A glycine with an exposed backbone was the most distinctive residue of this site on a Priestia monooxygenase. It sat in a helical stretch, offering an antibody Fv hydrogen bonds amid hydrophobic side chains.

Target: MIGIEAKMVVREDKREEFLQEAKALIAGTRNEEGNISYTLFESTENKNEFLMLEEWKDEEAVAFHNGAPHFVAFVGKAKELLAGPLQAKKFEKNV

Starting Fv: VH: QVQLVQSGAEVKKPGASVKVSCKAFGYTFTYSEIHWVRQAPGQGLEWVGWIDTDDGRTNYAQKFQGRVTMTRDTSISTAYMELSRLRSDDTAVYYCAREGFPPFGSDIWGQGTMVTVSS VL: DIQMTQSPSSVSASVGDRVTIACRASESIGMSLNWYQQRPGKAPQLLIYAATLLQSGVPSRFSGSGSGTDFTLTINSLQPEDFATYYCQQYFSLRRTFGGGTKLEIK

Predicted complex (target, then binder):
Amino acid sequence: MIGIEAKMVVREDKREEFLQEAKALIAGTRNEEGNISYTLFESTENKNEFLMLEEWKDEEAVAFHNGAPHFVAFVGKAKELLAGPLQAKKFEKNV
Amino acid sequence: QVQLVQSGAEVKKPGASVKVSCKAFGYTFTYSEIHWVRQAPGQGLEWVGWIDTDDGRTNYAQKFQGRVTMTRDTSISTAYMELSRLRSDDTAVYYCAREGFPPFGSDIWGQGTMVTVSS
Amino acid sequence: DIQMTQSPSSVSASVGDRVTIACRASESIGMSLNWYQQRPGKAPQLLIYAATLLQSGVPSRFSGSGSGTDFTLTINSLQPEDFATYYCQQYFSLRRTFGGGTKLEIK
């Protein structure tokens, strides 16, 4: 199992557009066979700081996701929505 | 500034080993993979392998299985590629390059390390 | 391993021309394709990732298209600095592979 934490800082004037694009991303991602979970959280202390918490079956599942049209579409939009680069951390949990 | 700095040129004899280093500056080393790519004189790019700098996992091109070892030292933000049982056709420039998460391609490349294998 | 086939292997063109370079994967790779530019004596530089997304700082005359097995790099209105070798690379597999390259030469 592969875990990913993807932090996104959203521009103040782009919050609603970001949430709309994130909905489409989440829906598409949850339909991927290798996705275990894909959940968006927001910091209670820092408005517009979001975390995507992701669980994947294996590295091949992550590779499939990275080339999926719904992910590529989101990444293309994210350039206009985020205040800085997306920051992600990958970790592995053997359970 | 973000950069990768590689060790200097090497001249080796057939049968020897070479270890090339790649030191990262200006970013969090463990947030990226390091890829190694070589280019023989007058030839195209050839992917050698990658290392996950956080957990140390590696993947190698089939042609290099059993001859290449990739490692890293997170305390000095440095990746290494060691190629053993060198042959004359291993003569190439060896590049390291970072790739982030998600994999948005290799946006920062080292300057390249020329490895020459000759009798 | 996934084979990447580039065509043509070389092309001659003039400043101001529009050039199209093709890349074909031996199996579907979704949109997991990068394009690199390499000038003589230099390290490669990323132009396009995810088949269609322009890397920061890359001029808008570069564009990428395709998904699955067939991909295209297009350069509109060639500039003198665009004469270089171009490589596609798939990252769908953990084992990456490059295309053979396309050398773009001044006519």

All structures and effects on binding were computed, not measured, and reflect a prediction model's judgement of the interface. Numbering is sequential along each chain. Antibody residues are marked heavy or light, and unmarked residues are the target's.

At the start, light M31 and light S32 hydrogen-bonded to that glycine, G67. Light CDR2 covered V72, V75 and G76, and light F92 lay against F64. Heavy CDR3 reached from V75 to the strand residues A88 and K90, while heavy E33 and heavy R57 supplied salt bridges.

Light S32->T with light F92->L was expected to reduce affinity. The threonine lost serine's hydrogen bond to G67, and the leucine only grazed F64, so either swap could have been responsible.

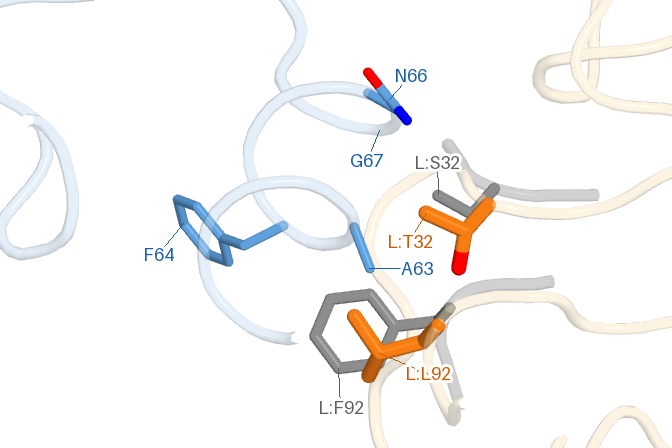
Light S32->T and light F92->L near A63, F64, N66 and G67, with old side chains gray, new ones orange and target residues blue. Only one of the repeated predictions is pictured each time, with dashes for its possible hydrogen bonds; only those that persist from model to model count as bonds in the text.

Pairing light A50->M with light F92->V left predicted affinity about the same. Methionine reached beyond V72 to F71 and V75, and heavy F101 picked up V62, but valine gave up F64. Gains and losses may have cancelled, and the starting Fv remained the running best.

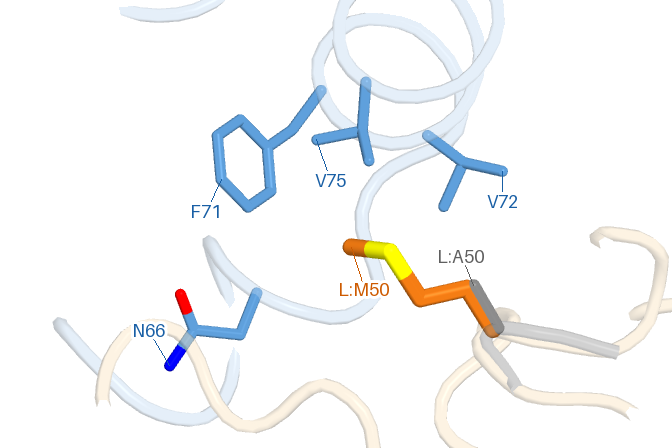
Light A50->M beside N66, F71, V72 and V75.

Heavy P102->V plus light M31->Y lowered the expected affinity. Valine kept L86 and added F71, while tyrosine preserved methionine's packing and its backbone bond to G67. These contacts did not explain the drop.

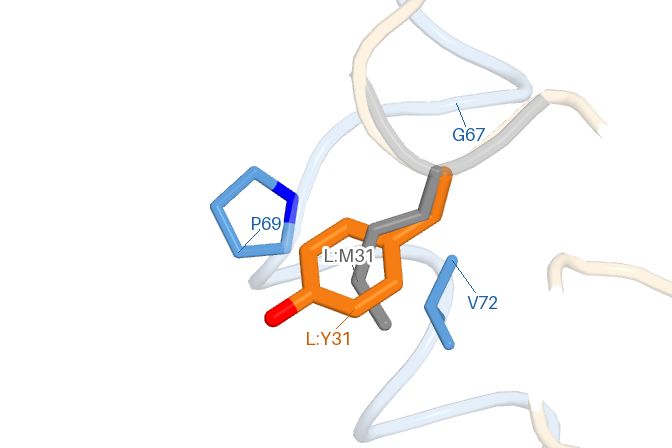
Light M31->Y with G67, P69 and V72.

For heavy F104->V with light M31->Y, the prediction was essentially unchanged. Valine met N66 instead of V75, which heavy P102 took over. Light Y91 gained a hydrogen bond to the N66 backbone, perhaps offsetting the loss of the light S32 bond to G67 and the heavy R57 salt bridge to E92. Neither swap was kept.

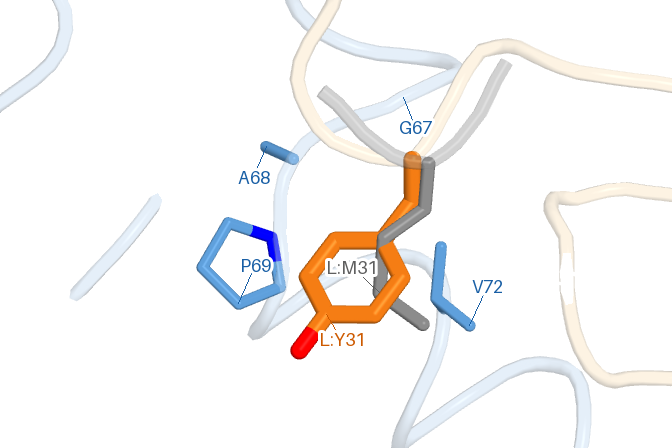
Light M31->Y alongside G67, A68, P69 and V72.

Heavy Y31->D with heavy F101->Y was expected to enhance affinity. In CDR1, heavy Y31 had only brushed A88, and the aspartate made no lasting contact. In CDR3, heavy Y101 kept A88 and K90 and added I4 and V62, spanning strands and helix. That wider packing was the likelier cause, though the swaps were not tested apart. This variant became the running best.

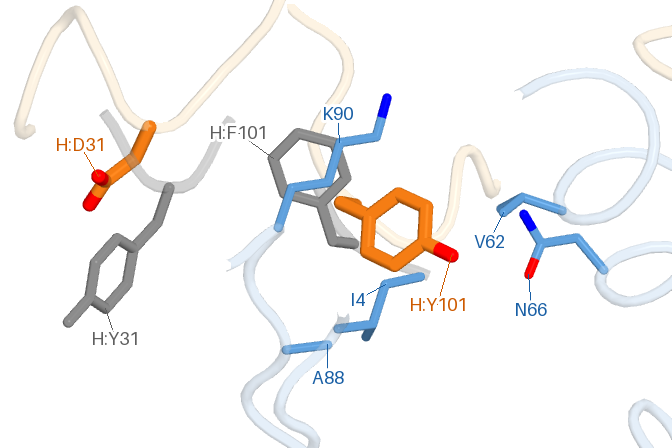
Heavy F101->Y and heavy Y31->D, shown with I4, V62, N66, A88 and K90.

Predicted affinity fell sharply with heavy D55->S and light M31->W. The serine skimmed E92, where aspartate had had no steady partner, and tryptophan kept methionine's contacts with G67, P69 and V72. The bulky indole may have fitted poorly, but the contacts showed no clear cause.

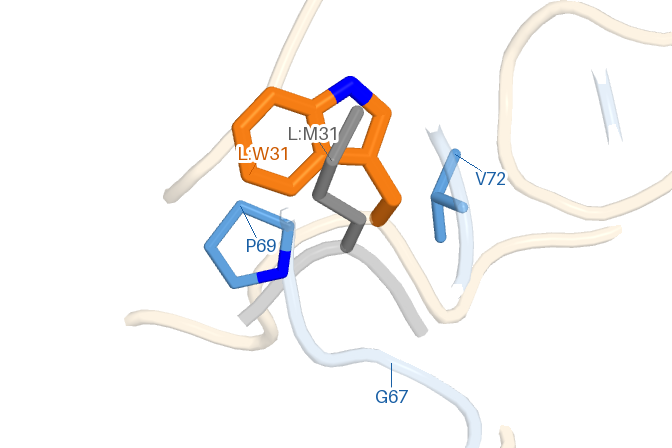
Light M31->W next to G67, P69 and V72.

The variant carrying heavy D54->Y and light M31->Q was expected to reduce affinity. Heavy position 54 had no steady target contact before or after. Glutamine retained the backbone bond and V72 but packed against G67 in place of P69, possibly because a polar amide suits a proline ring less well than methionine does.

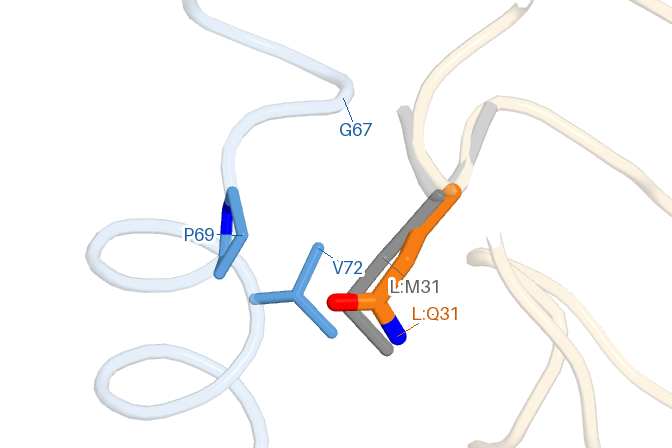
Light M31->Q next to G67, P69 and V72.

Light S32->N together with light A50->W brought a large predicted loss of affinity. The complex could not be modelled reliably, so the new contacts were unknown. Serine had bonded to G67 and alanine had rested on V72, and enlarging both may have crowded the helical surface.

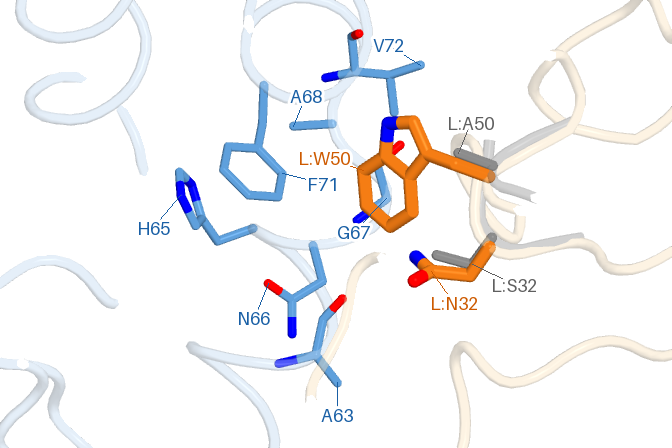
Light A50->W and light S32->N laid onto the earlier design's pose, near A63, N66, G67, F71 and V72.

Heavy P103->I with heavy F104->Y weakened predicted binding. Isoleucine lost proline's packing on N66, and the new tyrosine left F71 and V75 to hydrogen-bond with N66. Heavy Y101 also shifted from I4, V62 and K90 toward F71 and L86. The added bond apparently could not make up for a rearranged CDR3.

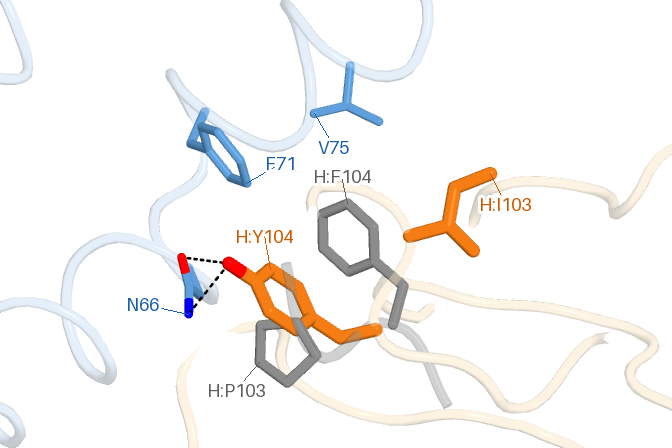
Heavy F104->Y and heavy P103->I with N66, F71 and V75.

Combining heavy Y101->M and light F92->I was expected to reduce affinity. Isoleucine still lay against F64, but methionine held only A88, and the neighbouring heavy prolines lost F71 and N66. A flexible chain seemed a poor substitute for a broad, rigid ring.

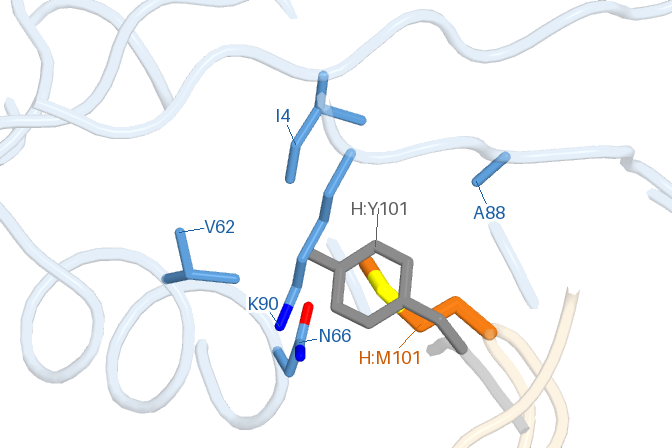
Heavy Y101->M among I4, V62, N66, A88 and K90.

Light T52->I with light F92->R raised the expected affinity. Isoleucine settled against V72, which threonine had scarcely reached. Arginine preserved the F64 packing and added a salt bridge to E60, as its long chain can lie along a ring while presenting a charged tip. Either or both may have helped, and both joined the running best.

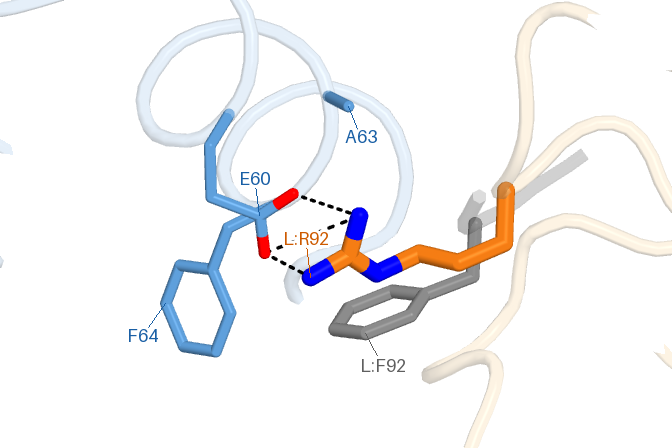
Light F92->R beside E60, A63 and F64.

Heavy P102->L plus heavy F104->V was predicted to bind less tightly. Leucine engaged F71 and L86 where proline had made only glancing contact, but valine abandoned F71 and V75 for N66. Salt bridges formed to K90 and E92, while heavy E33 came near the like-charged E59. That repulsion and the lost ring may have outweighed the gains.

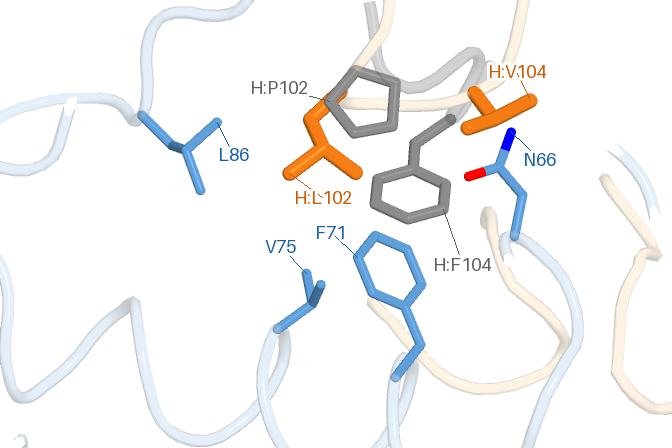
Heavy P102->L and heavy F104->V with N66, F71, V75 and L86.

Heavy D55->S with light M31->Y made no appreciable difference to expected affinity. Serine, like aspartate, had no stable contact. Tyrosine kept methionine's interactions and added packing on G67, and heavy Y101 gained a hydrogen bond to N66. The variant was not kept, but it pointed to tryptophan as the problem in the earlier heavy D55->S pairing, although the background had since changed.

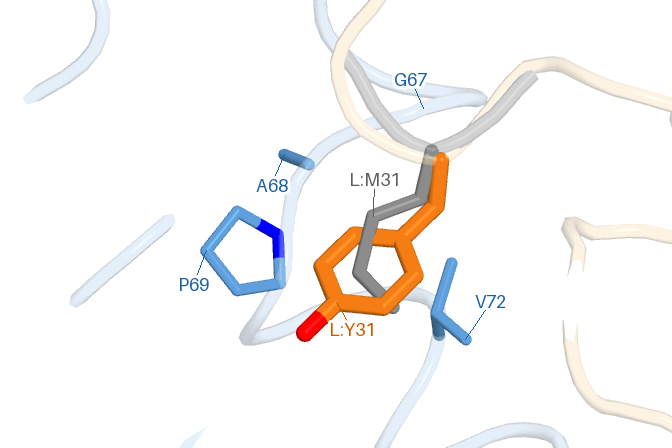
Light M31->Y against G67, A68, P69 and V72.

With heavy P103->T and light R92->K, predicted affinity dropped. Threonine let go of N66, heavy Y101 slid from I4 toward F71 and L86, and heavy F104 lost V75. Lysine kept the positive charge yet missed E60 and hardly met F64, suggesting that arginine's reach and flat tip mattered.

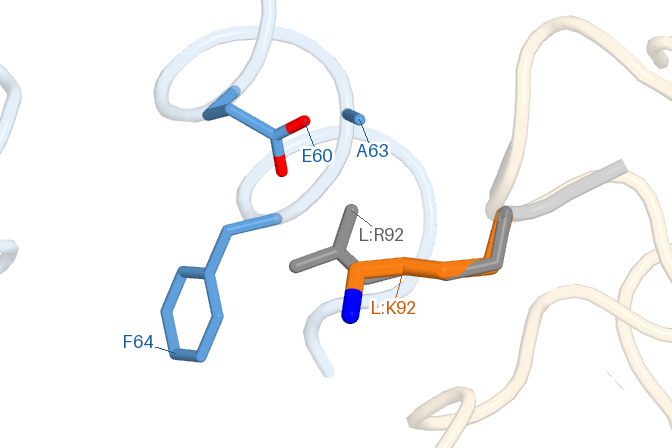
Light R92->K beside E60, A63 and F64.

Heavy D54->N and light G30->N together were expected to leave affinity much as it was. Heavy position 54 still had no firm partner, and light N30 merely brushed F64 and G67, much as glycine had brushed G67. Salt bridges to K90 and E92 and packing on E59 returned elsewhere without evident benefit, so the running best stood.

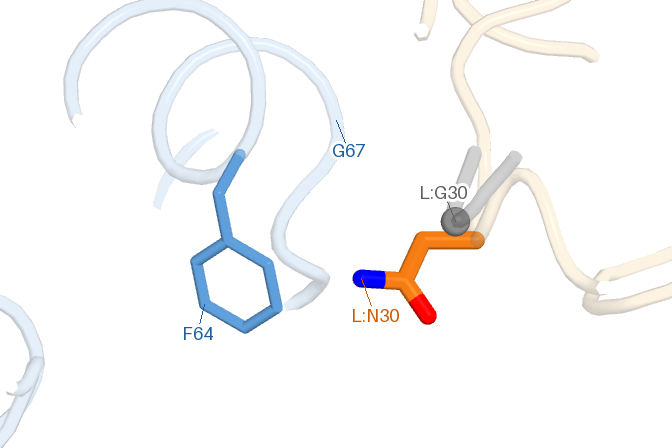
Light G30->N near F64 and G67.

Heavy Y101->E with heavy F104->Y was expected to reduce affinity greatly. Glutamate lost all the packing on I4, V62, A88 and K90, probably because a short, charged side chain suits that largely nonpolar patch badly. Heavy Y104 again traded F71 and V75 for N66, and heavy R57 ended up near the like-charged K90.

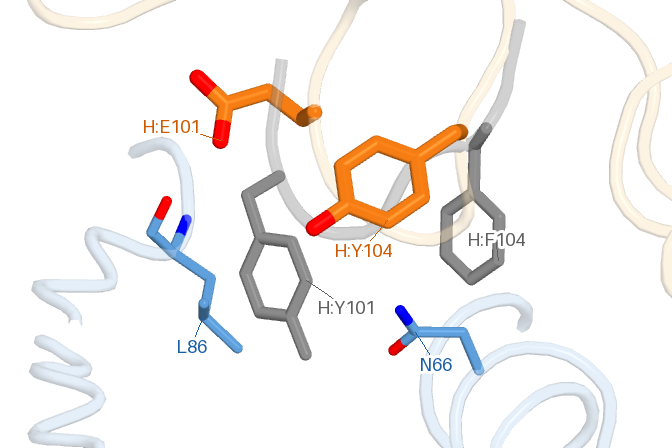
Heavy Y101->E and heavy F104->Y near N66 and L86, with the old binder laid onto the new pose.

Light A50->F plus light L53->E cut predicted affinity steeply. No trustworthy pose emerged, so any explanation was tentative. Alanine had sat on V72, and leucine had covered V72, V75 and G76. A rigid ring may have been too bulky there, and a carboxylate would be costly to bury.

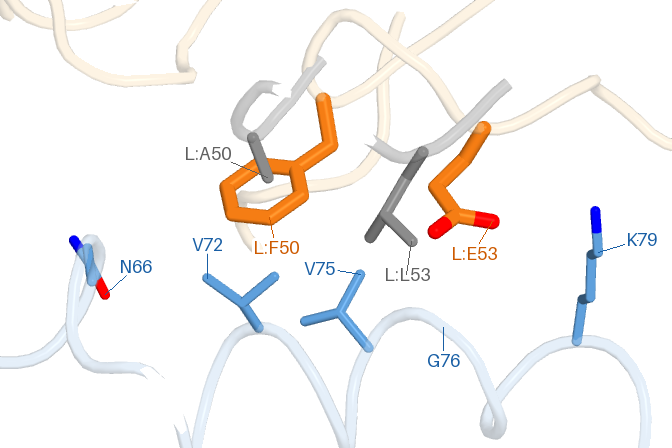
Light L53->E and light A50->F with N66, V72, V75, G76 and K79.

The best design overall carried heavy Y31->D, heavy F101->Y, light T52->I and light F92->R. Its interface was modelled confidently, and its predicted binding was far better than that of the start.

Final Fv: VH: QVQLVQSGAEVKKPGASVKVSCKAFGYTFTDSEIHWVRQAPGQGLEWVGWIDTDDGRTNYAQKFQGRVTMTRDTSISTAYMELSRLRSDDTAVYYCAREGYPPFGSDIWGQGTMVTVSS VL: DIQMTQSPSSVSASVGDRVTIACRASESIGMSLNWYQQRPGKAPQLLIYAAILLQSGVPSRFSGSGSGTDFTLTINSLQPEDFATYYCQQYRSLRRTFGGGTKLEIK

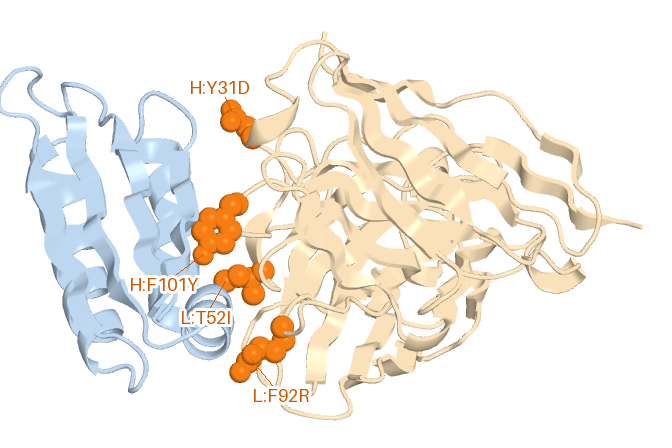
The final complex, with the target pale blue, the antibody pale orange and side chains that differ from the start as orange spheres.

On the heavy chain, the predictions favored tyrosine at 101 across I4, V62, A88 and K90, proline at 103 on N66, and phenylalanine at 104 on F71 and V75. On the light chain, they favored a hydrophobic cover for V72 from light A50, light I52 and light L53, with the light L54 backbone bonding to K79. G67 was served by a small serine at light 32 and the backbone of light 31, where methionine or tyrosine fitted. Arginine at light 92 engaged both F64 and E60.

Since swaps came in pairs, the things to avoid were less certain. The predictions went against variants with large aromatics at light 50, tryptophan at light 31, glutamate facing the hydrophobic patches, or replacements for the heavy CDR3 prolines.